Biochemist: The target is the molybdopterin synthase sulfur carrier subunit from Verrucomicrobiota: MKVRVELYSRLKEIVDASLLELSLPENATVKDLFEQLKARYPQMRDFEKSVLFGIGVEFVDRNHVLNDGDVVAIMPPVQGG

The starting antibody Fv, numbered sequentially along each chain, is: VH: EVQLQQSGAELVRPGASVKLSCKASGYTFTGAYMHWVKQTPVHGLEWIGAINSGHLKTVYNQKFKGKATLTADISSTTAYMELRSLTSEDSAVYFCISWDWMYGLIYWGQGTTLTVSS VL: DIVMTQSPSSLAVSAGEKVTLSCKSSQSLQVSDVDLFALAWYQQKPGLSPTLLIYWASNRESGVPDRFTGSGSGTDFTLTITSVQAEDLAVYYCKQNLKRFTFGGGTKLEIK

The two are predicted to dock like this:
């Protein structure tokens, strides 16, 4: 299946893009998606414990099962004011 | 500066439909979510739904499915909400709001007052 | 749906007093396994649109006076105003944005 990834803030700099398309196995999770990103972009490991994921207008966790055509937002941690 | 300019007050009869508009300026409209919220004295603030101006996907509060239809016109940077089969329960102030993943619902339009009266 | 309950429904205080407004959610607003909570506070002055005060439970939006403090975690959140001023007359709403959006019923603050 294919999903799109929207990258925010410093994550755009690591990838040198704001949007990626990835191919994943059927029933892949957000965790599987992030593992593929970390394999391709090793600097993503610096955000392993702090990165947030969103689909539509909801935050999702790493166990969330992806569907074909999903757009997954990936965000670094919120910075205090 | 970000501005959301909503259409003017509406007075309509029960059973009719109305289409409210929200013109955006001061930020990149394409690819952003526009949200809509209903305000009444009885129920306070209720989220209706959102539309993405890039791929035009919509997300609705289940309560408003079948009542509200969200659309957007990228060329005019305008979002629309159509409310159908109006009743007195639809009388409210309706807001459009811009979305940001970090800040949530951050910039609110001025509101449009809808009055449904026989 | 995540239910948001605010208390009190209204209160009146003298200028200069400290107030504490409560917001409780029917389930934890923790985002994933990080120490972040998807809760915001809004101020709506009479006749105006709501404006964002606090995001992520405790971060003040730009231009918000430091007398406004958001705190709390899990299901229990508080907005504190440490020296109420006349211009703070408003209804205060909390809102979750973990799963879509649900608002609390609001707290009306009046200045005696």
């Amino acid at each position: 299946m294919k999903v799109r990834v929207e990258l925010y803030s410093r994550l755009k700099e690591i990838v040198d893009a704001s949007l990626l398309e990835l191919s994943l196995p059927e029933n892949a999770t957000v965790k599987d998606l992030f593992e593929q990103l970390k394999a391709r972009y090793p600097q993503m490991r610096d955000f392993e414990k702090s990165v947030l994921f969103g689909i539509g207008v909801e935050f999702v966790d790493r166990n969330h099962v992806l569907n074909d055509g999903d757009v997954v937002a990936i965000m670094p941690p919120v910075q205090g004011g | 500066e970000v501005q959301l300019q909503q259409s003017g007050a509406e007075l309509v009869r029960p059973g009719a439909s109305v289409k409210l508009s929200c013109k955006a300026s001061g930020y990149t409209f394409t690819g952003a979510y526009m949200h809509w919220v209903k305000q009444t004295p009885v129920h306070g603030l209720e989220w209706i739904g959102a539309i993405n101006s890039g791929h035009l996907k919509t997300v609705y509060n289940q309560k408003f499915k079948g009542k509200a239809t969200l659309t957007a016109d990228i060329s005019s940077t305008t979002a629309y909400m159509e409310l159908r089969s109006l009743t007195s329960e639809d009388s409210a102030v309706y807001f459009c709001i811009s979305w940001d993943w970090m800040y949530g619902l951050i910039y609110w339009g001025q509101g449009t007052t809808l009055t449904v009266s026989s | 749906d995540i239910v948001m309950t605010q208390s009190p429904s209204s209160l009146a205080v003298s200028a200069g007093e400290k107030v504490t407004l409560s917001c409780k959610s029917s389930q934890s607003l923790q985002v994933s396994d990080v120490d972040l909570f998807a809760l915001a506070w809004y101020q709506q002055k009479p006749g105006l649109s709501p404006t964002l005060l606090i995001y992520w439970a405790s971060n003040r939006e730009s231009g918000v006076p430091d007398r406004f403090t958001g705190s709390g975690s899990g299901t229990d959140f508080t907005l504190t105003i440490t020296s109420v001023q006349a211009e703070d007359l408003a209804v205060y709403y909390c809102k979750q944005n973990l799963k879509r959006f649900t608002f609390g019923g609001g707290t009306k603050l009046e200045i005696k």

Structural biologist: Every structure and binding outcome here is predicted from modelled complexes, not measured.

Biochemist: The first round pairs heavy-chain G31N, at a CDR-H1 site without steady contact, with light-chain V34S, where valine grazes target K49 and L52. What happens?

Structural biologist: The modelled interaction gets stronger, making this the reference. Heavy-chain N31 hydrogen-bonds to target E6, a plausible gain, while light-chain S34 makes no lasting contact.

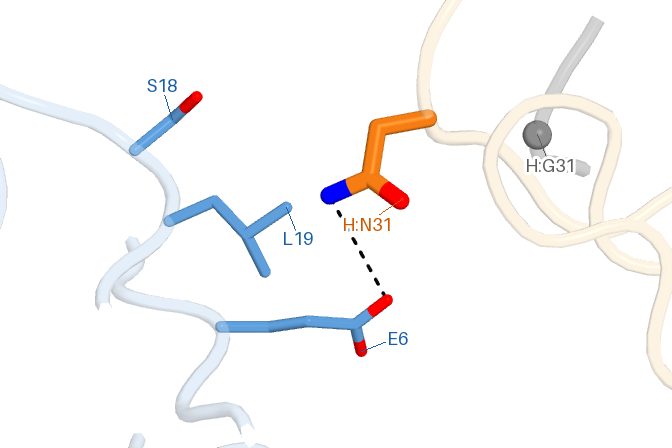
Heavy-chain G31N near target E6 and L19, with old side chains gray, new ones orange and target residues blue. In every panel, a dashed line is a polar contact in that particular model; the description keeps to bonds found in a majority of the models.

Biochemist: Next come heavy-chain W101Y and light-chain A38Y and Y55S. The CDR-H3 tryptophan covers target Y8, G54, G56–F59, A73 and M75; the others skim target F59 and V78–G81, respectively.

Structural biologist: The calculation strongly disfavors them. Light-chain Y38 meets target F59 and light-chain S55 loses contact. Heavy-chain Y101 hydrogen-bonds to target G56's backbone but gives up V57–F59, so reduced coverage may contribute.

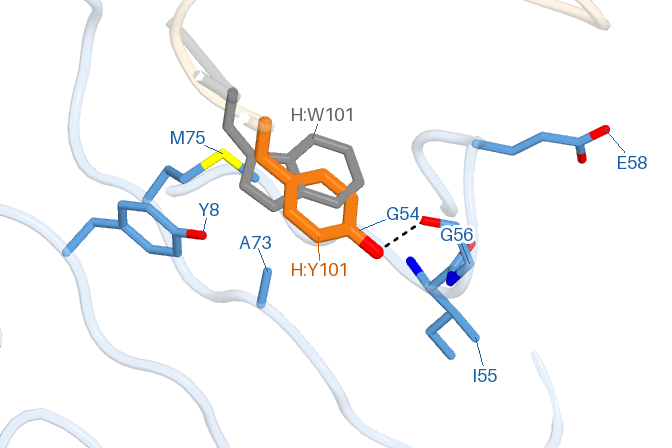
Heavy-chain W101Y near target Y8, G56 and M75.

Biochemist: What about heavy-chain W101Q and M102D with light-chain F101H? Besides the tryptophan's patch, the methionine touches target V78 and the phenylalanine V57.

Structural biologist: That is superior by the score and becomes the reference. The pose shifts: heavy-chain Q101 retains only target Y8, and light-chain H101 just brushes V57. Heavy-chain D102 bonds to target S9's backbone and forms a salt bridge with K12, while heavy-chain H55 reaches target E6. These polar contacts may offset the lost packing.

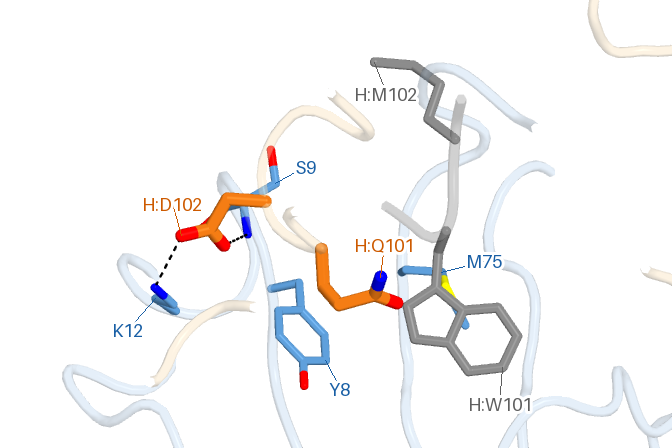
Heavy-chain W101Q and M102D near target Y8, S9 and K12, with the old binder overlaid on the new pose.

Biochemist: Now heavy-chain Y103R and G104L, plus light-chain V31I. The tyrosine grazes target V78 and Q79, the glycine's backbone bonds to Q79, and the valine touches F59.

Structural biologist: The modelled interaction weakens, so the reference stays. Light-chain I31 adds target L52, but heavy-chain R103 finds no partner. Heavy-chain L104 contacts target Q79 without the hydrogen bond, perhaps because leucine restricts the loop's backbone.

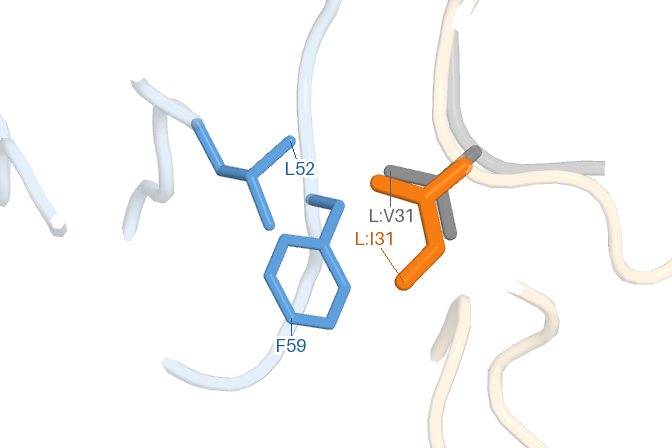
Light-chain V31I beside target L52 and F59.

Biochemist: And heavy-chain H55L and Q101W with light-chain E61Y? The CDR-H2 histidine bonds to target E6, the glutamine touches Y8, and the glutamate bonds to Q79.

Structural biologist: The calculation favors this set, our new reference. Heavy-chain W101 regains most of its patch. Heavy-chain L55 lies against target E6 and V71, its backbone bonding to R4, while light-chain Y61 is disengaged. Burying more nonpolar strand surface probably helps.

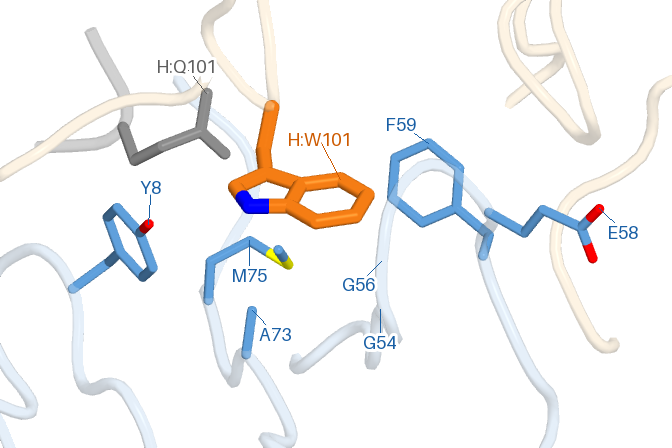
Heavy-chain Q101W near target Y8, F59 and M75, with the old binder overlaid on the new pose.

Biochemist: Then heavy-chain D100T and D102W, with light-chain N97G. The first aspartate lacks steady contact; the second touches target P77 and V78, bonding to V78's backbone. The asparagine skims V57 and F59.

Structural biologist: The modelled interaction strengthens, and all three carry forward. Heavy-chain W102 spans target Y8, M75, V78 and Q79 and bonds to P76's backbone; heavy-chain W101 gains a hydrogen bond to target Y8. The other substitutions add no contacts. An indole, broad and able to donate a hydrogen bond, seems suited here, though its effect isn't isolated.

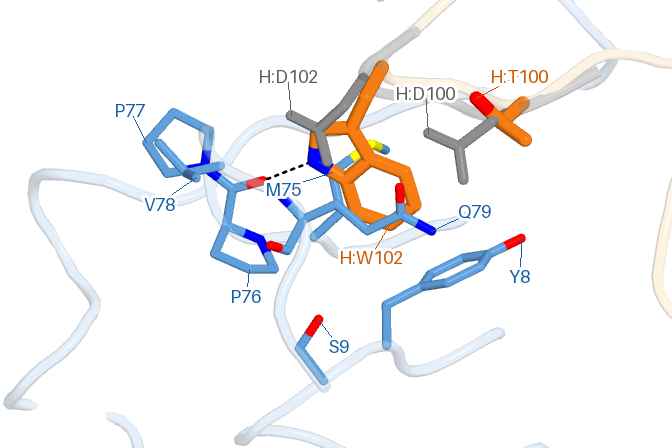
Heavy-chain D102W and D100T near target Y8, M75, P76 and V78.

Biochemist: Suppose heavy-chain W101Y, on the patch around target Y8, accompanies light-chain R100G, whose CDR-L3 arginine forms a salt bridge with target E58.

Structural biologist: The pair is far inferior by the score and is dropped. The salt bridge disappears, and the tyrosine, despite bonding to target G56's backbone, loses V57, E58 and the hydrogen bond to Y8. Either loss could matter.

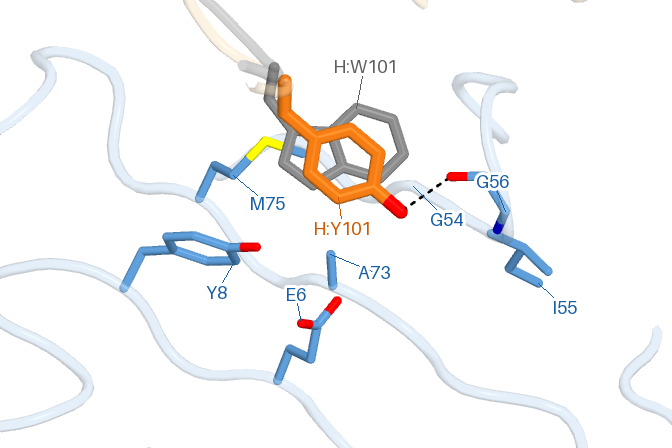
Heavy-chain W101Y near target Y8, G54 and G56.

Biochemist: How about heavy-chain W102D and L105F with light-chain R100L? The tryptophan spans target Y8 to Q79, the leucine has no steady partner, and the arginine pairs with E58.

Structural biologist: The calculation disfavors them, leaving the reference unchanged. Heavy-chain D102 only grazes target V78, and heavy-chain F105 stays uninvolved. Light-chain L100 touches target E58 but cannot complement its charge. Both packing and electrostatics probably suffer.

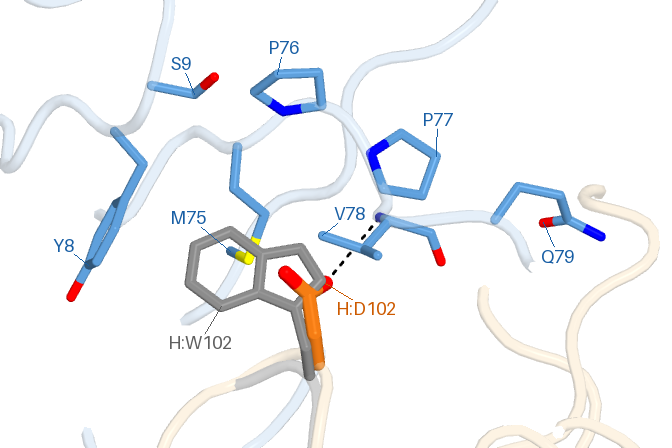
Heavy-chain W102D near target M75, P76 and V78.

Biochemist: Take heavy-chain W102I and Y103L with light-chain R100G. That involves the same tryptophan and arginine, plus a tyrosine skimming target Q79.

Structural biologist: The modelled interaction is weaker than the reference's. The isoleucine keeps only target V78, the leucine makes no steady contact, and the salt bridge goes. Hydrophobicity alone apparently doesn't reproduce the indole's reach.

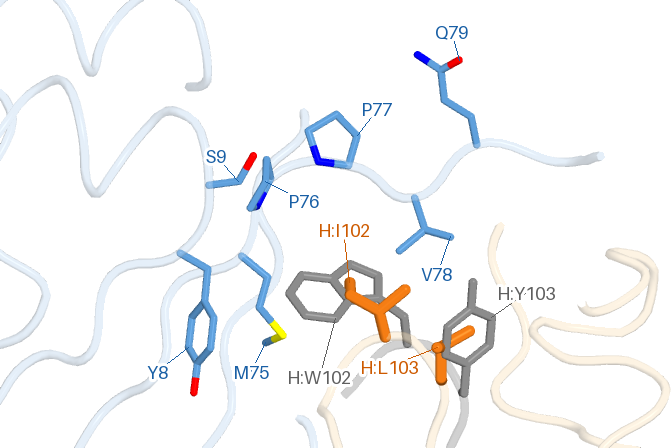
Heavy-chain W102I and Y103L near target P76, V78 and Q79.

Biochemist: At those positions, with the same starting contacts, what of heavy-chain W102D and Y103F with light-chain R100L?

Structural biologist: They are heavily disfavored by the calculation and discarded. The aspartate retains only target Y8, the phenylalanine leaves Q79, and the leucine touches E58 without a salt bridge. Heavy-chain W101 also loses its bond to target Y8, though the contacts don't clearly explain so large a drop.

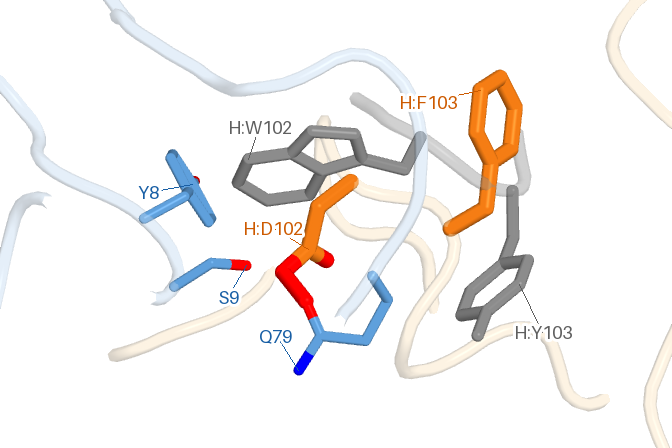
Heavy-chain W102D and Y103F near target Y8, S9 and Q79, with the old binder overlaid on the new pose.

Biochemist: Consider heavy-chain W101Y and W102H, replacing both rings against target Y8 and M75.

Structural biologist: This is inferior by the score, so both tryptophans stay. The tyrosine again bonds to target G56's backbone but loses V57 and E58, and the histidine touches only V78. These smaller rings probably bury less surface.

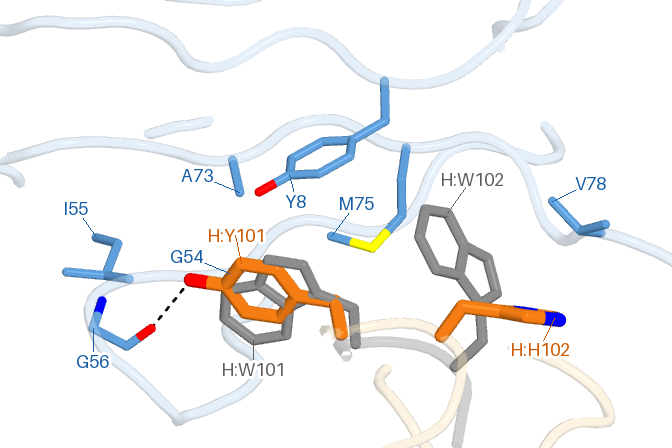
Heavy-chain W101Y and W102H near target Y8, M75 and V78.

Biochemist: Next are heavy-chain L55Q and Y103S with light-chain L98V. The heavy-chain leucine touches target E6, L19 and V71, the tyrosine grazes Q79, and the light-chain leucine shares a backbone hydrogen bond with F59.

Structural biologist: The modelled interaction gets weaker, and the reference holds. The valine preserves that bond, and the serine has no partner. The glutamine hydrogen-bonds to target E6 but loses L19, possibly a poor trade for nonpolar contact.

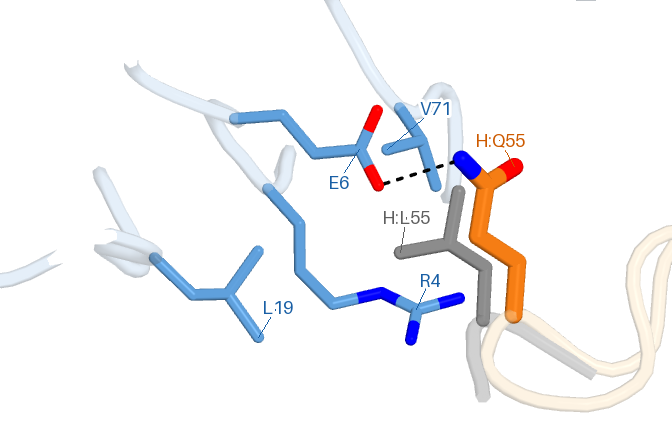
Heavy-chain L55Q among target R4, E6, L19 and V71.

Biochemist: And heavy-chain K57T, W101Y and W102D? The tryptophans cover their usual patches. The lysine touches target V71 and bonds to G69's backbone, but sits near positively charged R4.

Structural biologist: It is about level by the score, so the reference remains. The threonine removes the like-charge pairing, and the aspartate touches only target Y8. The tyrosine now bonds to the backbone of target I55, V57 and E58, while heavy-chain Y33 and N52 bond to target E6. These gains may compensate, so the tryptophans aren't indispensable.

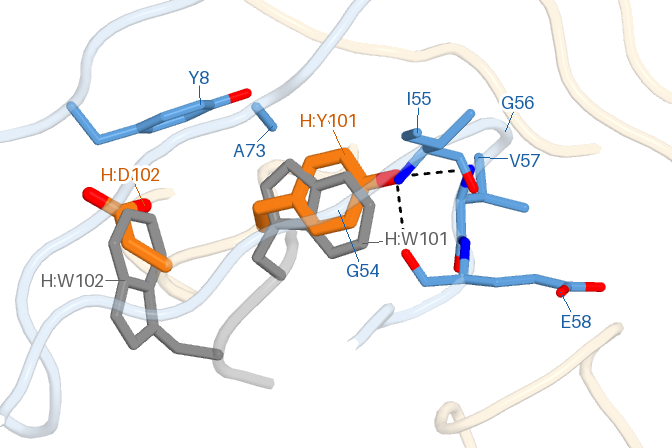
Heavy-chain W101Y and W102D near target Y8, I55, V57 and E58.

Biochemist: Now heavy-chain Y33L and L55I with light-chain R100N. The CDR-H1 tyrosine rests on target G56 and V57, the leucine's backbone bonds to R4, and the arginine pairs with E58.

Structural biologist: The modelled interaction becomes much weaker, and none is kept. The new leucine and asparagine scarcely reach the target loop. The isoleucine touches target R4, L19 and V71 without the backbone bond. Both heavy-chain W101 and W102 lose hydrogen bonds, suggesting widespread loosening.

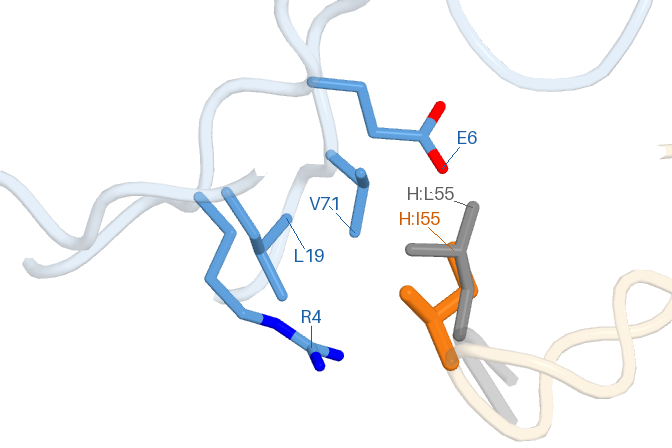
Heavy-chain L55I among target R4, E6, L19 and V71.

Biochemist: What about heavy-chain Y33M with light-chain V31W and R100H? The originals contact target G56 and V57, L52 and F59, and E58, respectively.

Structural biologist: The calculation sharply disfavors the set, so the reference stands. No reliable binding pose emerges, leaving no contacts to explain it.

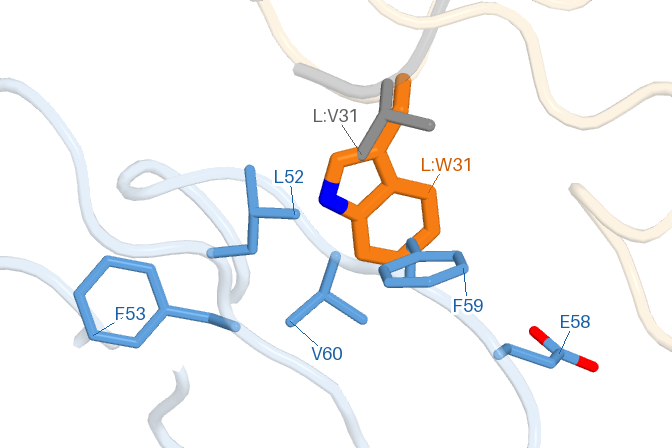
Light-chain V31W near target L52 and F59, with the variant overlaid on the earlier pose.

Biochemist: And heavy-chain Y33I with light-chain W56L and R100F? The tyrosine and arginine contact that same target loop, and the CDR-L2 tryptophan lies against its F59.

Structural biologist: It is far inferior by the score and isn't adopted. Again the pose is too uncertain to interpret, though disturbing several contacts with one loop could be responsible.

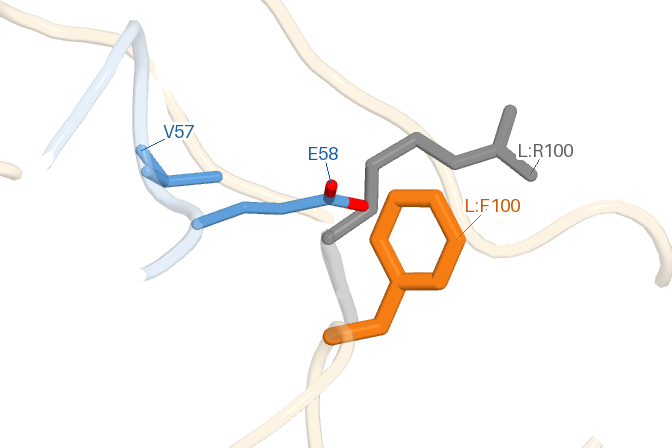
Light-chain R100F near target V57 and E58.

Biochemist: Which design comes out best?

Structural biologist: The reference from round six, with a confidently modelled interface and predicted binding far stronger than at the start: VH: EVQLQQSGAELVRPGASVKLSCKASGYTFTNAYMHWVKQTPVHGLEWIGAINSGLLKTVYNQKFKGKATLTADISSTTAYMELRSLTSEDSAVYFCISWTWWYGLIYWGQGTTLTVSS VL: DIVMTQSPSSLAVSAGEKVTLSCKSSQSLQVSDSDLFALAWYQQKPGLSPTLLIYWASNRYSGVPDRFTGSGSGTDFTLTITSVQAEDLAVYYCKQGLKRHTFGGGTKLEIK

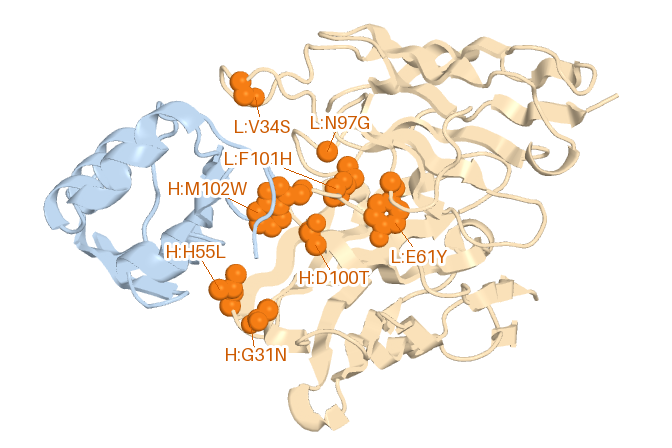
The final complex, with target pale blue, binder pale orange and side chains differing from the start as orange spheres.

Biochemist: So what does this target want from a binder?

Structural biologist: The predictions favor broad aromatic coverage around target Y8 and M75, supplied by heavy-chain W101 and W102, with hydrogen bonds to target Y8 and P76's backbone. They favor enclosing the target's G56–F59 loop, with heavy-chain Y33 against target V57, light-chain V31 and W56 against target F59, and positively charged light-chain R100 at target E58. Nonpolar heavy-chain L55 suits target L19 and V71.

They argue against shrinking the tryptophans without compensating polar contacts, and against replacing heavy-chain Y33 or light-chain R100, which accompanies a predicted loss every time. Because the substitutions come in groups, each position's individual contribution remains an inference.